# Mutating a minibinder against an AraC family regulator

The site on this AraC family transcriptional regulator from an unclassified Novosphingobium posed a mixed chemical problem. Aromatic and aliphatic side chains lay among carboxylates and polar loops, so a binder had to cover nonpolar surface without stranding polar groups. All structures and binding outcomes here were computed, not measured.

Target sequence: MRFDPELKGEIPAAADSVRGPWKRVVRAVLDLAGPEAQLVRHAETPWASVTFSGARHTIVLGFEGEQAMDAADLFIFALPDHEFTISGRLVADATIRAVDQNMQPSPRVQVEAELLVLDDV

Starting 82-residue minibinder: MRVRIRIRVPEDIQRNIRAFRRLKPRLERRLRVRLRLRVESPRELVITVERLPGADPDAPLKAAASLVAVFAAFSPGTFEVE

Co-folded model of the target and the binder:
């Protein structure tokens, strides 16, 4: 399977390009997760139905070190019920898809979140 | 006109309830319908869609289709439209 660069990284320079709203979604998730969270990966797949359009976002956050473990737990607990306020967007669903934890050589957790984000106009 | 959607999910109806709460005011405004949700059991809910005056005749079906599409995007389940 070929490597897909659009799924690999943060692309801050593309923030004002074709999909400016993705930056607002990522920022809102990072604001919830707190300053100890680091963005590892973001991917966006367009989604549409008869009435709504939008995208499915996959956001992977990293938490490293003992001091970051409580932040990871709080983020995992809070995400599904969090009411995001993102201009022009509705987060219809937010869920934790996966949690990958390693304790060696130091504690580290990666949390994969998936959000269904609709255009709210 | 009135449409009912019965939803049975294998897991957690709370995701569907949260999504419904978020979608309700948008669908009601866009389609001029009234949406109501009733929990039948821990894994079953019913949504009733009523057409309001001035709405298109197919607005209840459009609202139902939109709800089903959003729910299907994040969880498996069965949907029965009446």
């Amino acid at each position: 399977m070929r490597f897909d660069p659009e799924l690999k990284g943060e692309i801050p320079a593309a923030a004002d390009s074709v999909r400016g709203p993705w930056k607002r979604v990522v920022r809102a998730v990072l604001d919830l997760a707190g300053p100890e969270a680091q963005l590892v990966r973001h991917a966006e797949t367009p989604w549409a139905s008869v009435t709504f359009s939008g995208a499915r976002h996959t956001i992977v956050l990293g938490f490293e070190g003992e001091q970051a473990m409580d932040a990871a737990d709080l983020f995992i607990f809070a995400l599904p019920d969090h009411e995001f306020t993102i201009s022009g967007r509705l987060v219809a669903d937010a869920t934790i898809r996966a949690v990958d934890q390693n304790m060696q050589p130091s504690p580290r957790v990666q949390v994969e979140a998936e959000l269904l984000v609709l255009d709210d106009v | 006109m009135r449409v009912r959607i019965r939803i049975r999910v294998p897991e957690d109806i709370q995701r569907n309830i949260r999504a419904f709460r978020r979608l309700k005011p948008r669908l009601e405004r866009r389609l001029r319908v009234r949406l109501r949700l009733r929990v039948e059991s821990p894994r079953e809910l019913v949504i009733t869609v009523e057409r309001l005056p001035g709405a298109d005749p197919d607005a209840p079906l459009k609202a139902a289709a939109s709800l089903v599409a959003v729910f299907a995007a994040f969880s498996p389940g069965t949907f029965e439209v009446e």

The binder initially met the target through an arginine-rich first helix and a less polar second helix. Every mutation was made in the binder, and each design was compared with the template, the best design up to that point.

## 1. R15->N + R30->H

The predicted grip of the R15->N + R30->H variant on the target loosened. N15 gave up the salt bridge to target D93, while H30 touched target T51 without arginine's hydrogen bond to its backbone or contact with target F52. Either loss could have been responsible, and the template was retained.

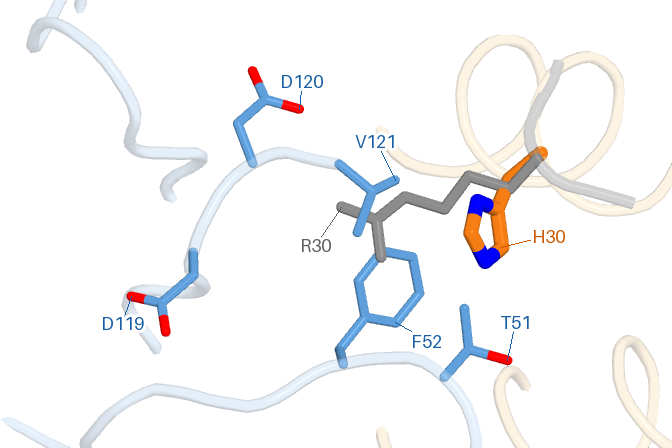
R30->H near target T51 and F52, with the old side chain gray, the new one orange and target residues blue. Throughout, dashed lines are the polar contacts of just the one model drawn; some don't hold up in repeat predictions, and the text doesn't count them.

## 2. R15->Y + R18->N + R22->Y

The R15->Y + R18->N + R22->Y variant was predicted to bind far less strongly than the template and was dropped. It could not be placed reliably on the target. The arginines had paired with target D93, D81 and E83, respectively, so neutral replacements plausibly left this acidic patch uncompensated.

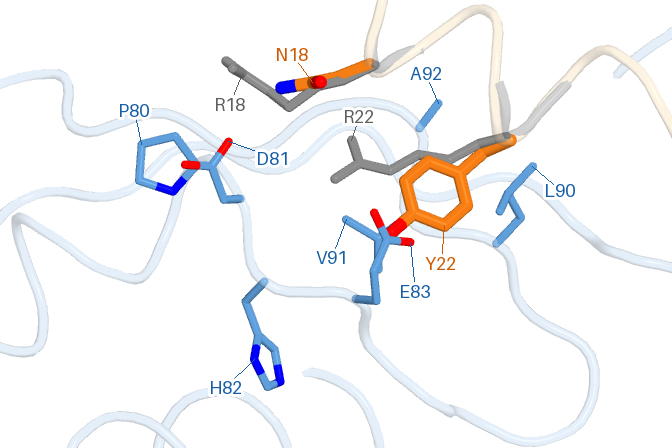
R22->Y and R18->N, overlaid on the template's pose, near target P80, D81, E83 and A92.

## 3. R26->Y + R30->N

The R26->Y + R30->N change was about neutral for predicted binding, and the template stood. Y26 traded contacts with target F52 and L90 and a salt bridge to target D120 for contact with target V121, while N30 found no steady partner. Binder L23 and L27 also left target F52. The contacts did not explain this tolerance.

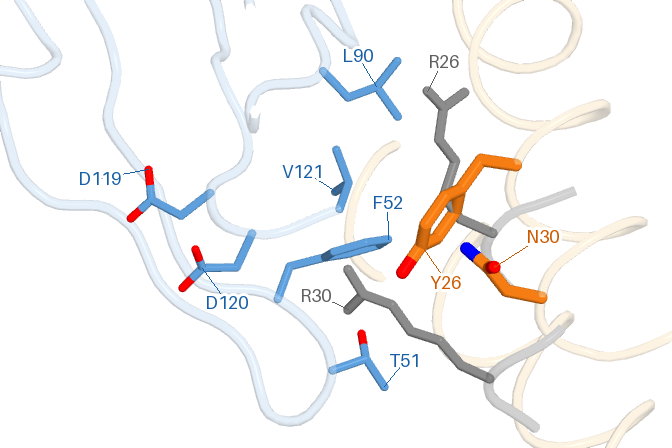
R26->Y and R30->N near target F52, L90, D120 and V121.

## 4. R15->Y + A73->M

With R15->Y + A73->M, the target was expected to be held far more weakly, so neither was kept. No dependable complex emerged. Tyrosine could not reproduce the salt bridge to target D93, and methionine may have fitted poorly where alanine had touched target W47 and L116.

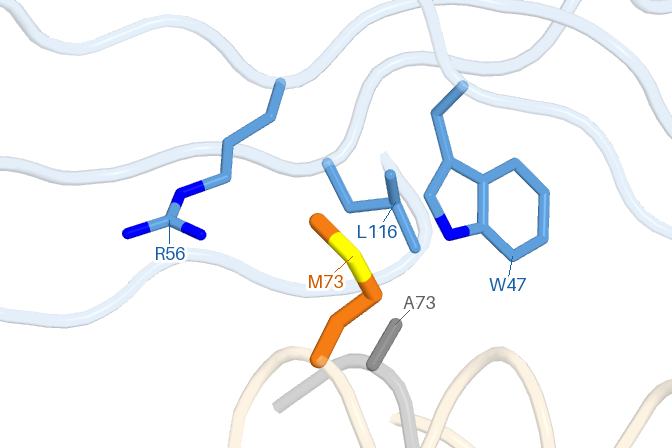
A73->M beside target W47, R56 and L116.

## 5. A19->W

The A19->W variant was modelled as a much weaker binder and was discarded. Alanine had only grazed target A92, and with tryptophan the binder's placement became uncertain. The gap was probably too narrow for an indole ring.

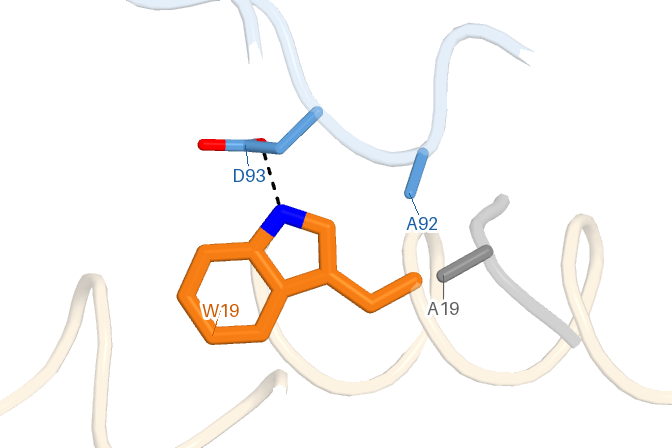
A19->W beside target A92 and D93.

## 6. L23->I + R30->F + V70->W

For L23->I + R30->F + V70->W, the computed grip loosened sharply, leaving the template in place. No trustworthy arrangement was found. L23 and R30 had rested against target F52, while V70 had lightly touched target W47, F52, A92, L116 and L118. Tryptophan may have overfilled that space, although it was not tested alone.

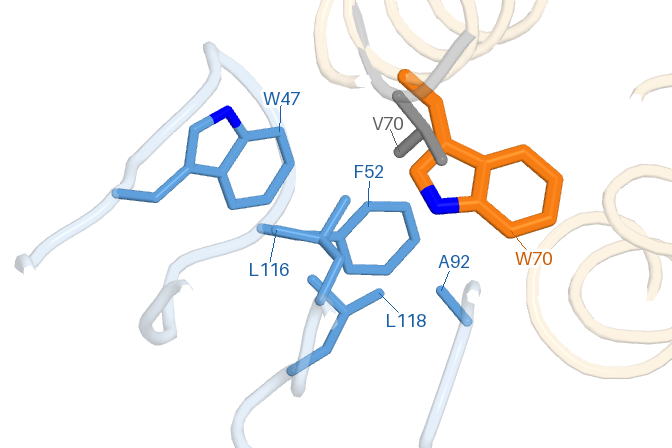
V70->W among target W47, F52, A92, L116 and L118.

## 7. R15->Q + R22->L + R26->W

The R15->Q + R22->L + R26->W variant was predicted to bind far less strongly and was set aside. Its position on the target was unresolved. The mutations removed the cationic partners of target D93, E83 and D120, again suggesting a need for charge pairing.

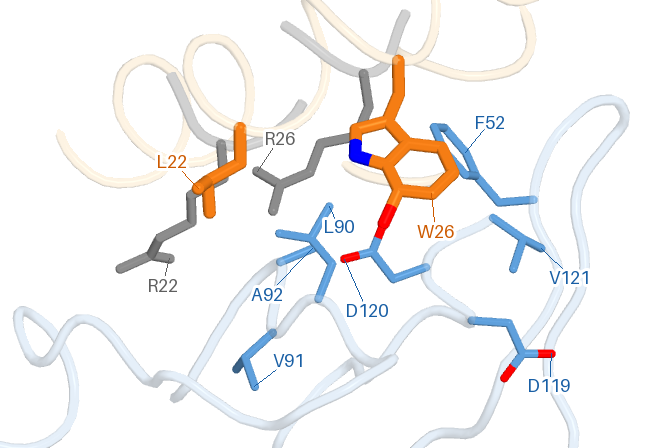
R22->L and R26->W near target F52, L90, A92 and D120.

## 8. F74->L

The F74->L change helped predicted binding, and this design became the template. Leucine lay against target D93 just as phenylalanine had. A smaller side chain may have settled more easily in this setting, but the contacts offered no clear explanation.

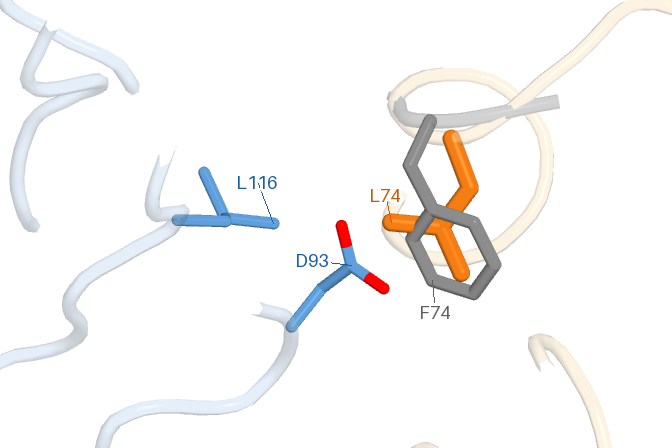
F74->L near target D93 and L116.

## 9. R18->L + R21->A + L23->V

With R18->L + R21->A + L23->V, the modelled hold on the target was far weaker, and the template was unchanged. The variant lacked a reliable binding mode. Leucine could supply neither R18's salt bridge to target D81 nor its hydrogen bond to the target P80 backbone. Valine offered less reach toward target F52, whereas R21 had merely brushed target E83.

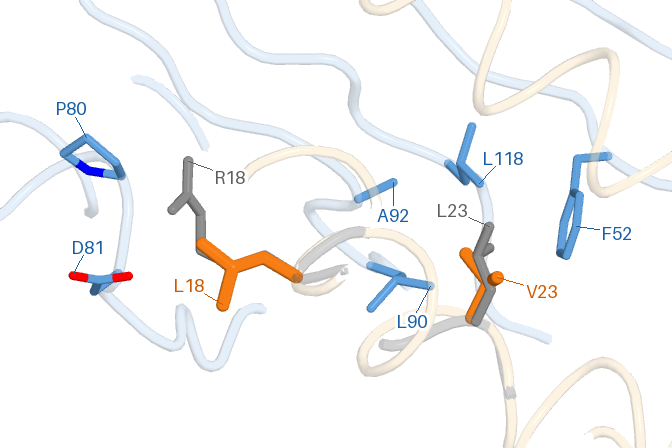
L23->V and R18->L, overlaid on the template's pose, near target F52, P80 and D81.

## 10. R18->K + A19->M + A69->L

The R18->K + A19->M + A69->L variant appeared in the model to be a much weaker binder and was not pursued. Its docking was uncertain. Lysine preserved the charge that had paired with target D81, but not arginine's hydrogen-bonding geometry. The enlarged side chains at 19 and 69 may also have crowded target A92 and W47.

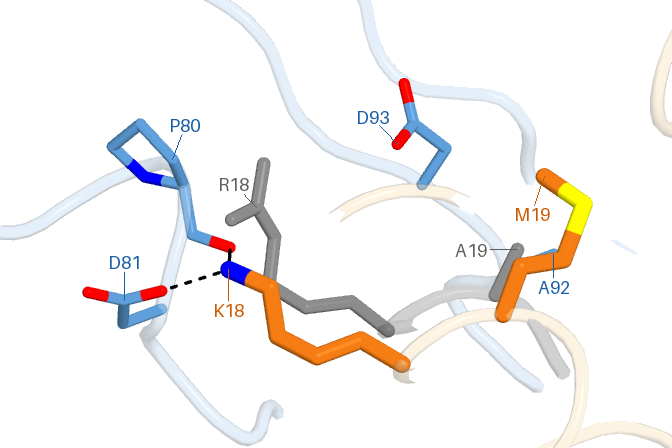
R18->K and A19->M near target P80, D81, A92 and D93.

## 11. M1->G + S66->D + L74->F

The predicted grip of the M1->G + S66->D + L74->F variant tightened greatly, making it the template. S66 had hydrogen-bonded to target T51. D66 bonded to the side chains of target S49 and T51 and the backbone of V50 and T51, as suits a carboxylate facing a loop rich in donors. Binder A65 and V70 also gained contact with target V50 and L116, respectively.

Position 1 made no steady contact, and the restored F74 still touched target D93. Aspartate was therefore the likeliest source of the gain, though it was not isolated.

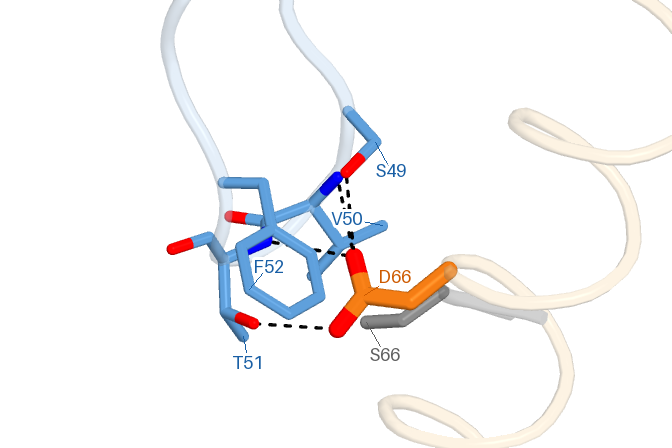
S66->D beside target S49, V50, T51 and F52.

## 12. R26->Q + A69->P

The R26->Q + A69->P variant was computed to bind far less strongly and was rejected. Q26 stayed against target L90 and D120 but exchanged the D120 salt bridge for a hydrogen bond to the target D119 backbone. P69 scarcely met target W47 and S49, which alanine had contacted. Since R26 had been replaced without net cost in design 3, distortion of the second helix by proline was the stronger suspect.

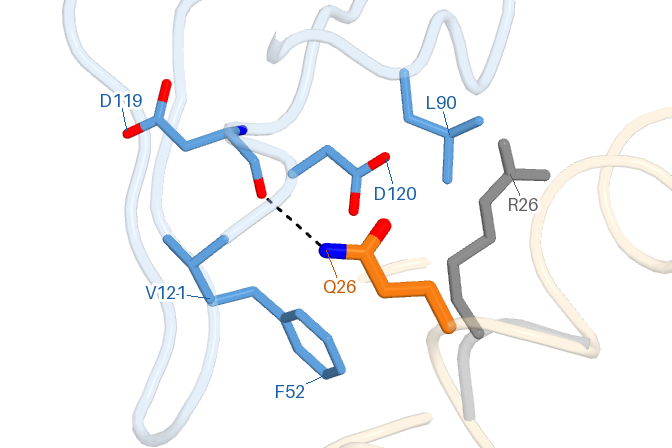
R26->Q near target L90, D119 and D120.

## 13. R36->E + A73->Q

The R36->E + A73->Q change helped predicted binding, and both mutations entered the template. Alanine had hydrogen-bonded to target R56 through its backbone; glutamine did so through its side chain while keeping contact with target W47. An amide suited this border between aromatic and cationic groups. Position 36, on a binder strand, made no steady target contact, although an indirect contribution remained possible.

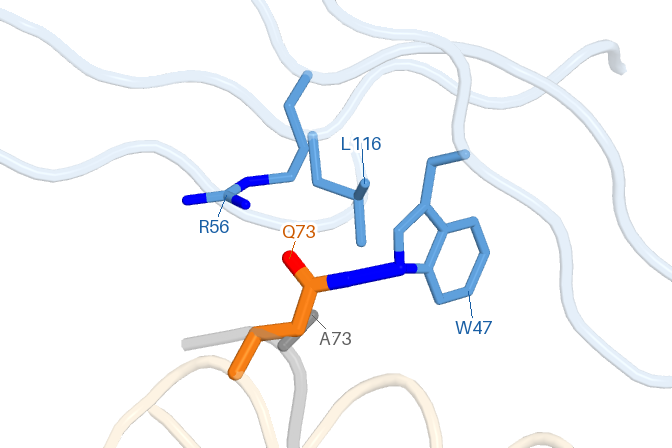
A73->Q beside target W47, R56 and L116.

## 14. A19->L

With A19->L, the target was expected to be held more weakly, so alanine stayed. Leucine pressed against target D93, while binder R15 lost its close packing with target D93 and T95. As with tryptophan, added bulk seemed to disturb the fit.

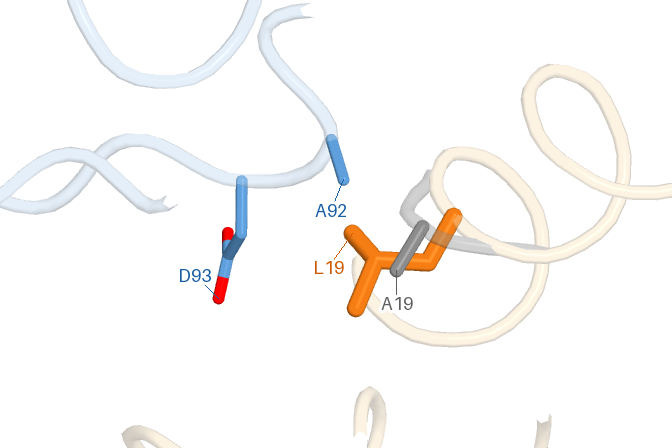
A19->L beside target A92 and D93.

## 15. L27->I + R30->E + D66->E

The L27->I + R30->E + D66->E variant was modelled as a weaker binder and was not carried forward. I27 still touched target F52, and E66 preserved aspartate's hydrogen bonds. E30, however, lost target T51 and F52 and only skimmed target V121. Negative charge near target D119 and D120 was a plausible cause, though subtler effects at 27 or 66 were not excluded.

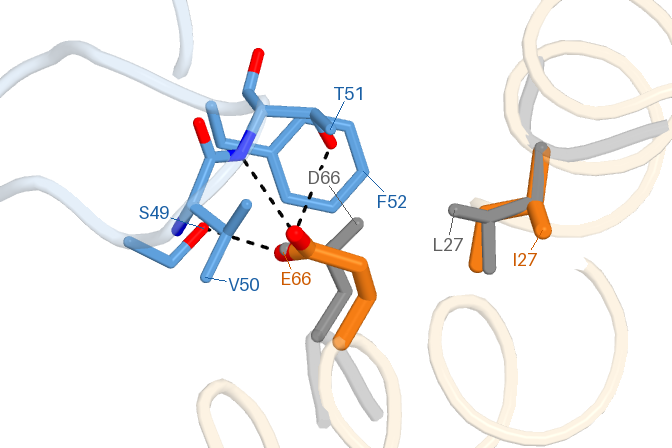
D66->E and L27->I near target S49, V50, T51 and F52.

## 16. R30->K

The predicted grip of the R30->K variant neither tightened nor loosened appreciably, and the template was kept. Lysine retained contact with target F52 but lost the hydrogen bond to the target T51 backbone, while binder R29 gained a salt bridge to target D120. That hydrogen bond thus appeared dispensable.

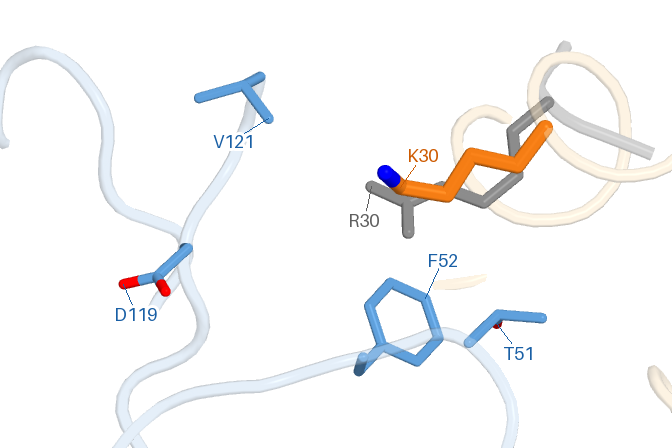
R30->K near target T51, F52, D119 and V121.

## Final design and target preferences

Design 13 was the best overall, with a confidently modelled interface and far stronger predicted binding than the start. It carried M1->G + R36->E + S66->D + A73->Q.

Final sequence: GRVRIRIRVPEDIQRNIRAFRRLKPRLERRLRVRLELRVESPRELVITVERLPGADPDAPLKAAADLVAVFAQFSPGTFEVE

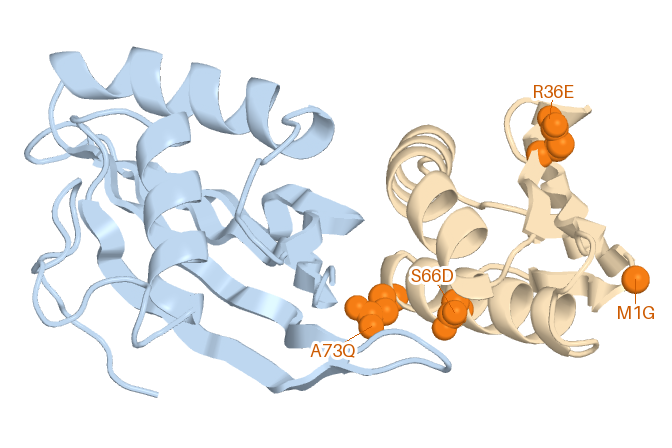
The final complex, with the target pale blue, the binder pale orange and side chains differing from the start as orange spheres.

The predictions favored arginines at binder positions 15, 18 and 22, opposite target D93, D81 and E83, although these were only ever replaced in combination with other mutations. Leucines at 23 and 27 covered target F52, while positions 26 and 30 tolerated some substitution. On the second helix, the models favored aspartate at 66 for the target's S49–T51 loop, compact residues at 69 and 70 against target W47, and glutamine at 73 for target R56. Position 74 accepted leucine or phenylalanine.

The clearest thing to avoid was bulk at 19. On the weaker evidence of combined mutations, the predictions also disfavored proline at 69, tryptophan at 70, glutamate at 30 and loss of the positive charges facing the target's acidic patch.